Side-chain swaps in a minibinder against a gamma-butyrobetaine hydroxylase-like domain

The starting design is a 63-residue minibinder that lays two of its strands alongside strands of its target, gamma-butyrobetaine hydroxylase-like N-terminal domain-containing protein. All structures and outcomes here are computed predictions, not measurements.

Target sequence: MPLEPNQLKVDTEQQRLFLMWDDGTQKDFSHAQLRASCPCGFCRAKRLRQQDVHYPDHVAISAIYSQGYGIQICFDDGHDKGIFPWAFLKELNG

Starting binder: QREFIIRLPGGTIRARDDTVILEMDSGTIEAPASESREVARRYKVKPFDYDPKTRTLTLNFLN

Computed backbone of the complex, before any changes:
Amino acid sequence: MPLEPNQLKVDTEQQRLFLMWDDGTQKDFSHAQLRASCPCGFCRAKRLRQQDVHYPDHVAISAIYSQGYGIQICFDDGHDKGIFPWAFLKELNG
Amino acid sequence: QREFIIRLPGGTIRARDDTVILEMDSGTIEAPASESREVARRYKVKPFDYDPKTRTLTLNFLN
Repeated sequence: MPLEPNQLKVDTEQQRLFLMWDDGTQKDFSHAQLRASCPCGFCRAKRLRQQDVHYPDHVAISAIYSQGYGIQICFDDGHDKGIFPWAFLKELNG
Repeated sequence: QREFIIRLPGGTIRARDDTVILEMDSGTIEAPASESREVARRYKVKPFDYDPKTRTLTLNFLN
């Protein structure tokens, strides 16, 4: 079930992503945090194997594409495989 | 120069410098960022606002 927020703000100067839901939940993530938390199969496999998943400190969001149940977030390091469901974002610590 | 791209139902929003570009199947609209709310209203896409001073793009998903 989509948990679509009623507001999404992307701050490209401070590299933040802010989301707000109608139940009052607010989330504020850095772009680097989102890159580190990417739920794509490759990134999840690395985390499950406890491999070192250090990402560039200066990574930024370059594009966002709507997927209905969430967003695809593309990063300026070339990683574009991450689809972030709204439920995932609402539960992620931020 | 950074370009920020958001794809929504009804169109794609690109924010670059102090300009917003709305790309729709029916055509492309380029406008100053100060007019971004009016552009969204006029072309009936999801409300958006781009503030070039803070480089912040705001989207509102109204129910």

Binder strand 1 makes backbone hydrogen bonds to target I64 and S66, while strand 6 pairs with target L8, V10 and T12. Binder F4 rests against target V10, T12, I61 and I64, and binder F61, just beyond strand 6, lies near the target's N-terminus. Each step alters the best design so far, called the parent. Swaps are always in the binder, and target residues are labelled as such.

1. T58F replaces a strand 6 threonine lying against target Q7 and K9. The variant ranks lower. It has no reliable placement on the target, perhaps because a bulky ring suits these polar neighbours poorly.

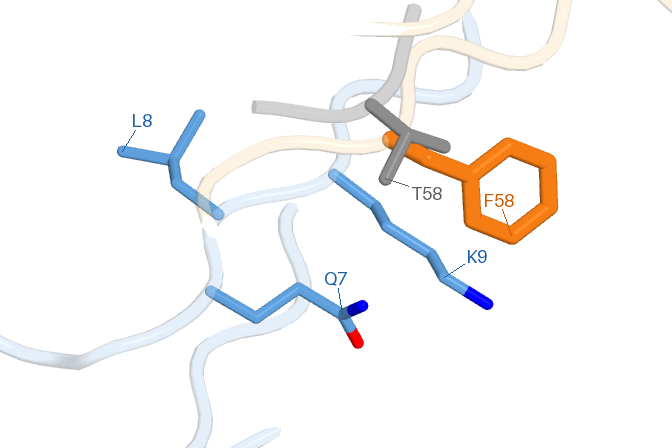
T58F is overlaid on the parent's pose near target Q7, L8 and K9, with the old side chain gray, the new one orange and target residues blue. Throughout, dashed lines are the polar contacts of just the one model drawn; the text goes by what most predictions agree on, which may be fewer bonds.

2. I6Q changes a strand 1 isoleucine that only grazes target I64. The swap is predicted to be harmful, and the binding mode becomes uncertain. Despite its light contact, this position probably needs a hydrophobic side chain.

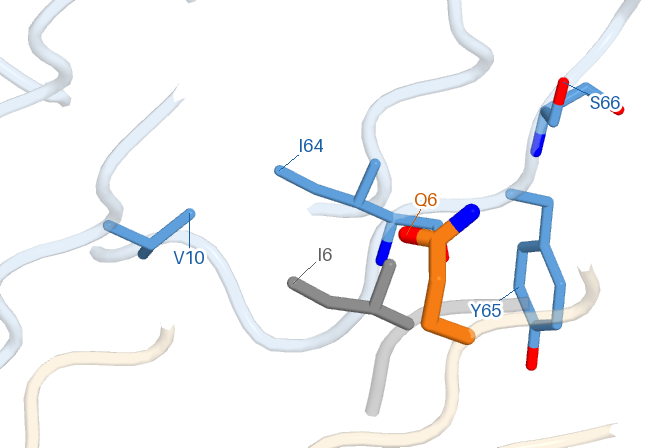
I6Q is shown with target V10, I64, Y65 and S66.

3. P9Q alters a loop proline that brushes target S66. This is predicted to be harmless, with no gain, so the parent stays. The glutamine finds no lasting contact, suggesting a peripheral position.

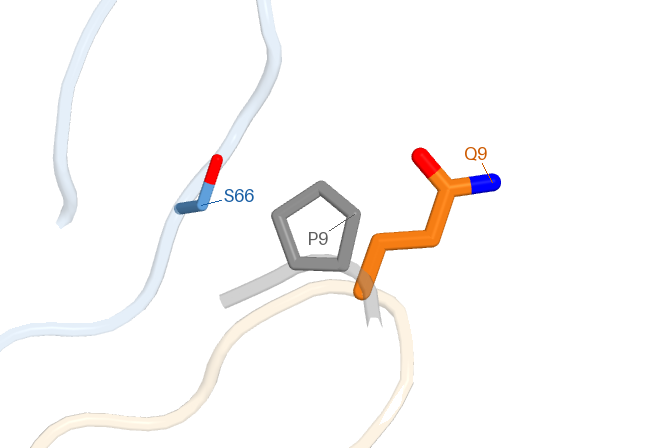
P9Q appears beside target S66.

4. L59T replaces a strand 6 leucine that meets target L8 through both backbone and side chain. It ranks lower, and the binder cannot be placed with confidence. Threonine is likely too small or polar to cover the target leucine.

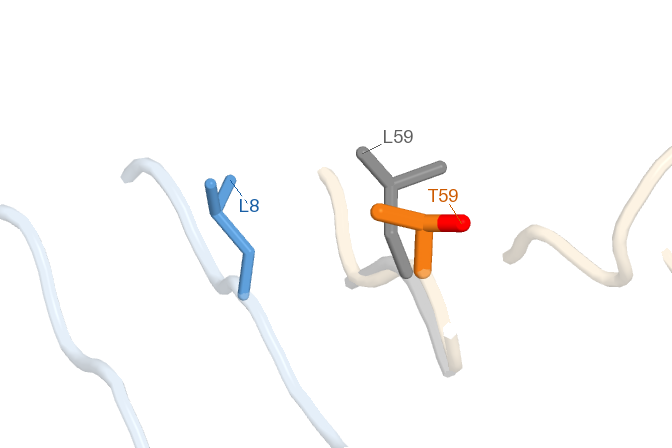
L59T is drawn with target L8.

5. L8M and F61I come together. Binder L8, in strand 1, skims target S66, while F61 covers target E4, P5, N6 and L8 and bonds to the N6 backbone. The pair is predicted to be harmful and leaves no well-defined complex. Losing the broad ring is a plausible cause, although the swaps cannot be separated.

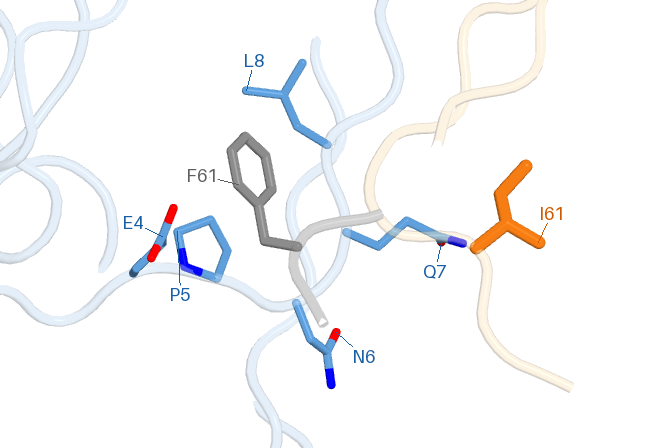
F61I is overlaid on the parent's pose beside target E4 through L8.

6. R7G removes a strand 1 side chain that leans on target Y65, at a residue whose backbone bonds to target I64 and S66. The variant ranks far higher and becomes the parent. Glycine keeps that pairing, while binder I5 gains a backbone bond to target S62 and binder F61 reaches target Q7. Removing the side chain may let the strands settle more closely together.

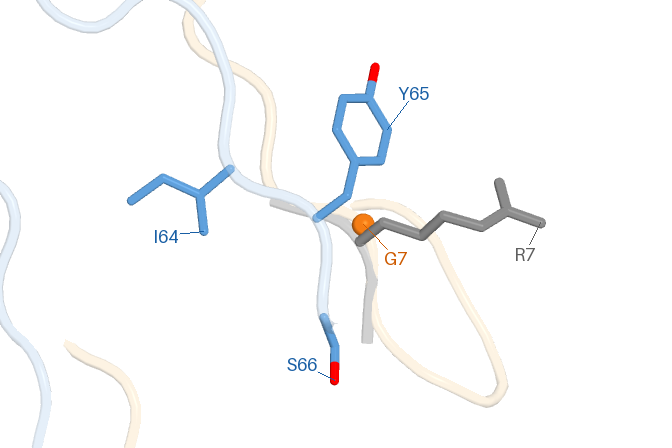
R7G is shown with target I64, Y65 and S66.

7. I5Y changes a strand 1 isoleucine that now touches target A63 and Y65 and pairs with target S62 and I64. The prediction is strongly harmful. Tyrosine retains the backbone bonds and the contact with target A63 but loses target Y65, suggesting that a compact aliphatic group fits this spot better.

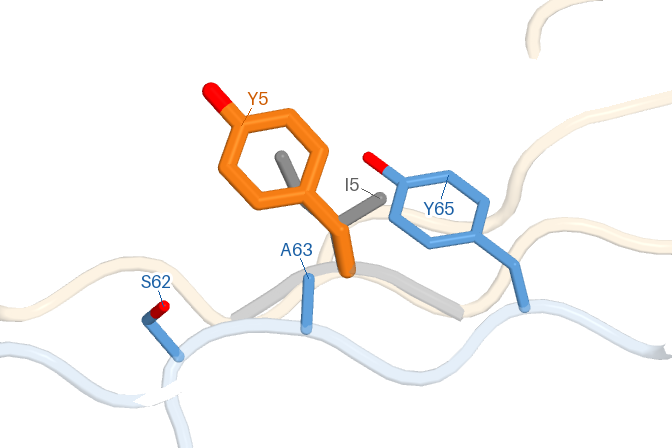
I5Y appears with target S62, A63 and Y65.

8. G7R restores arginine where glycine pairs with target I64 and S66, and L62A shortens a loop leucine resting on target N6. Together they rank lower. Arginine again meets target Y65, and alanine hardly reaches target N6. Step 6 points to the arginine as a liability, though alanine may contribute.

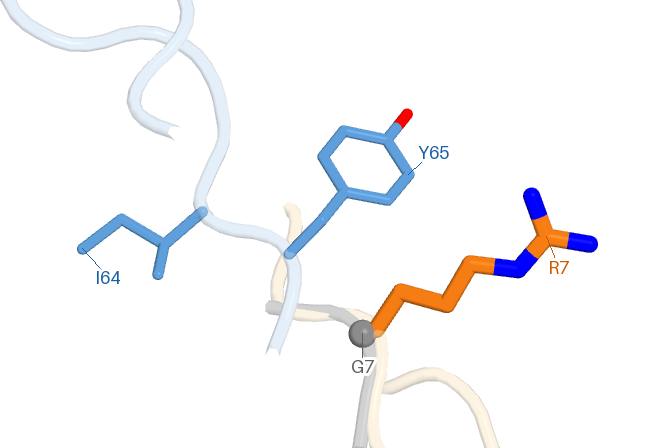
G7R is drawn beside target I64 and Y65.

9. L57F enlarges a strand 6 residue whose backbone bonds to target V10. The ranking is essentially unchanged, and the parent keeps leucine. Phenylalanine makes the same bond, so the main chain seems to do the work here.

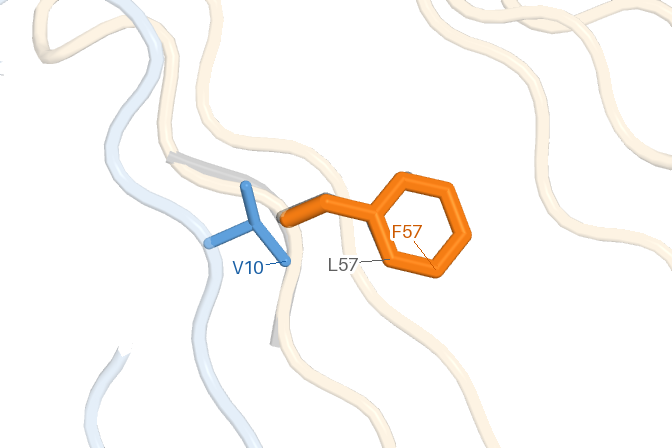
L57F is shown with target V10.

10. G7W puts tryptophan in place of the glycine paired with target I64 and S66. This ranks far lower, with no dependable docking arrangement. The indole probably cannot fit beside target Y65 while the strands stay paired.

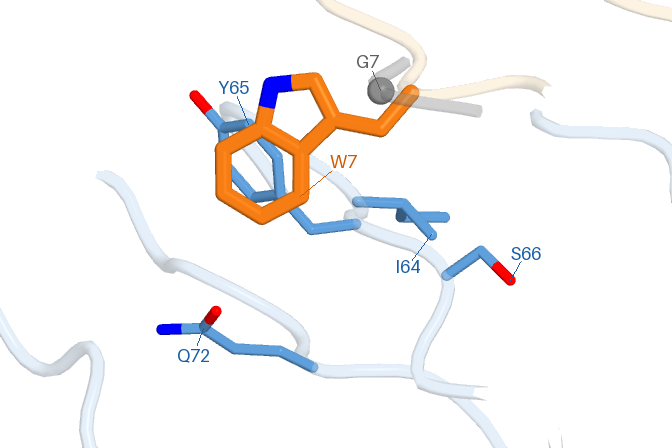
G7W is overlaid on the parent's pose near target I64, Y65, S66 and Q72.

11. L59I exchanges the leucine paired with target L8 for its isomer. The swap is predicted to be helpful and is carried forward. The backbone bond is unchanged, so the contacts do not explain the gain. Isoleucine's beta branching may favor the strand, but threonine is also branched and fares worse, so hydrophobic bulk presumably matters too.

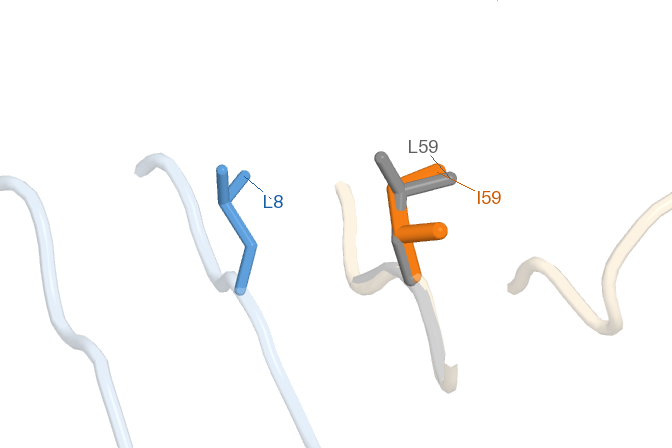
L59I appears beside target L8.

12. G7D introduces an acid at the glycine bonded to target I64 and S66. The design ranks far below the parent. Aspartate keeps the pairing and touches target Y65, while binder I5 loses its contact with that ring. With arginine, tryptophan and aspartate all trailing glycine, limited space is a likelier explanation than charge.

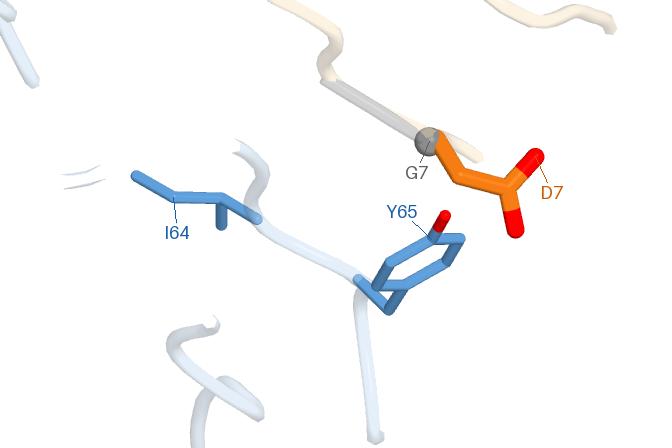
G7D is drawn with target I64 and Y65.

13. R2K changes a loop arginine with no persistent target contact, and T58Y replaces the threonine against target Q7 and K9. The combination is predicted to be very harmful. Lysine just reaches target D76, tyrosine contacts only target K9, and binder N60 loses its hydrogen bond to target Q7. Given step 1, the ring is the likelier cause, though neither swap is tested alone.

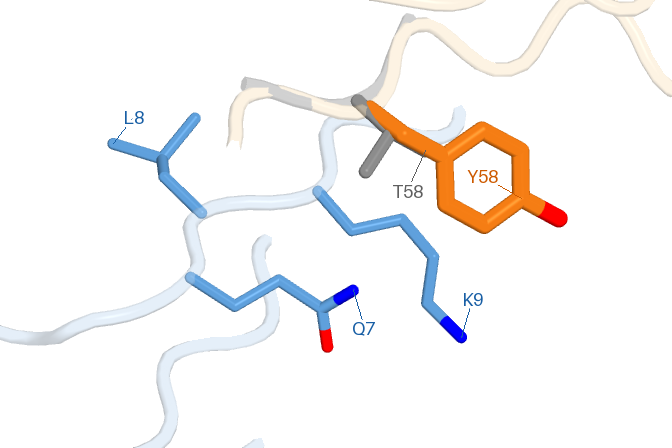
T58Y is shown with target Q7, L8 and K9.

14. I5V trims the isoleucine over target A63 and Y65, while F61S removes a ring now touching target E4, P5, N6, L8 and W86. The result ranks lower. Valine preserves the isoleucine's contacts, whereas serine keeps only the backbone bond to target N6, and binder L62 picks up target E4 and P5. The lost aromatic surface may explain the drop, but a cost from valine cannot be excluded.

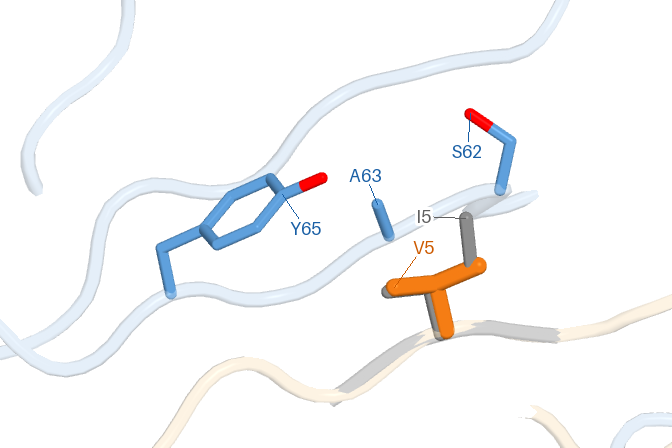
I5V appears with target S62, A63 and Y65.

15. L8S replaces the leucine skimming target S66, and T58I the threonine beside target Q7 and K9. This variant ranks far lower, and its position on the target is unresolved. Position 58 may prefer a small polar group, or serine may weaken strand 1; the paired swaps leave this open.

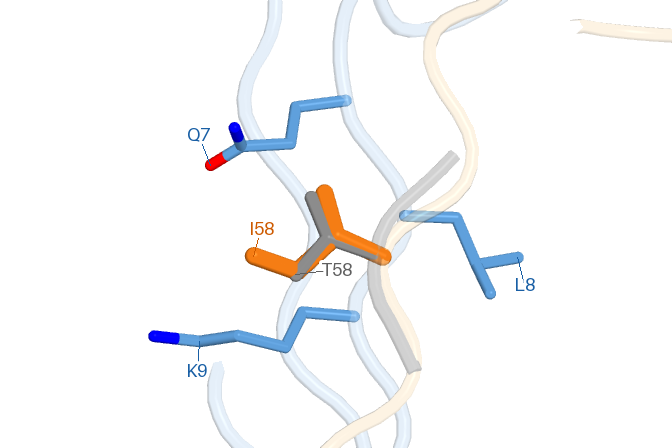
T58I is overlaid on the parent's pose beside target Q7, L8 and K9.

16. I6F enlarges an isoleucine in light contact with target L8, V10 and I64, and L62N changes a loop leucine that now only grazes target N6. The pair ranks higher and is kept. Phenylalanine sits against target L8 and I64, and asparagine against target N6. The ring plausibly fills hydrophobic space between the two target strands, but either swap could supply the gain.

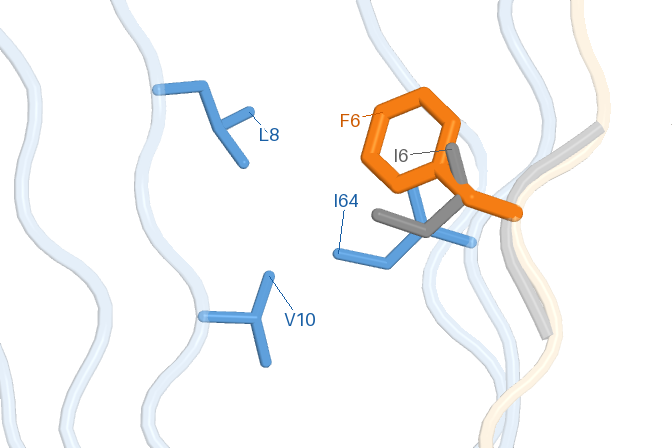
I6F is drawn with target L8, V10 and I64.

The best design overall carries I6F, R7G, L59I and L62N. It ranks far higher than the start, and its interface is predicted with confidence.

Final binder: QREFIFGLPGGTIRARDDTVILEMDSGTIEAPASESREVARRYKVKPFDYDPKTRTLTINFNN

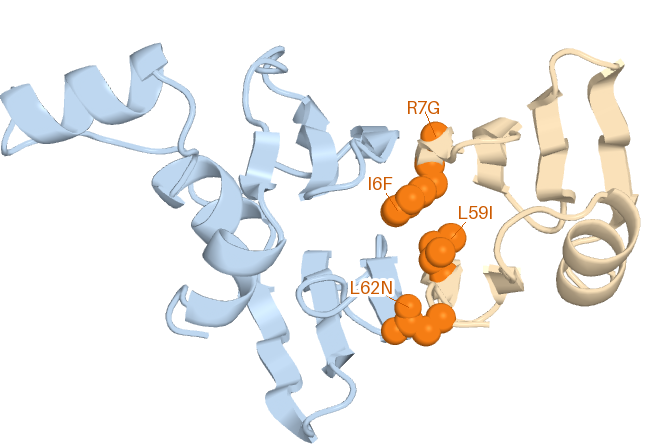
The final complex shows the target in pale blue and the binder in pale orange, with side chains that differ from the start as orange spheres.

The predictions favor a binder that pairs its backbone with two target segments, N6 to T12 and S62 to S66, and supplies hydrophobic side chains between them. On strand 1, that means phenylalanine at 4, a compact aliphatic residue at 5, a hydrophobic one at 6 and, most clearly, glycine at 7 opposite target Y65. On strand 6 and the following loop, they favor threonine at 58, isoleucine at 59 and probably an aromatic ring at 61, which is only ever changed alongside another residue.

Polar contacts complete the modelled interface: binder N60 hydrogen-bonds to target Q7, and binder R2 and R55 form salt bridges with target D76 and E13, respectively, although their individual value is untested. Binder positions 9 and 57 tolerate the swaps tried. The predictions argue against adding a side chain at 7, placing large rings at 5 or 58, or putting polar residues at 6 or 59.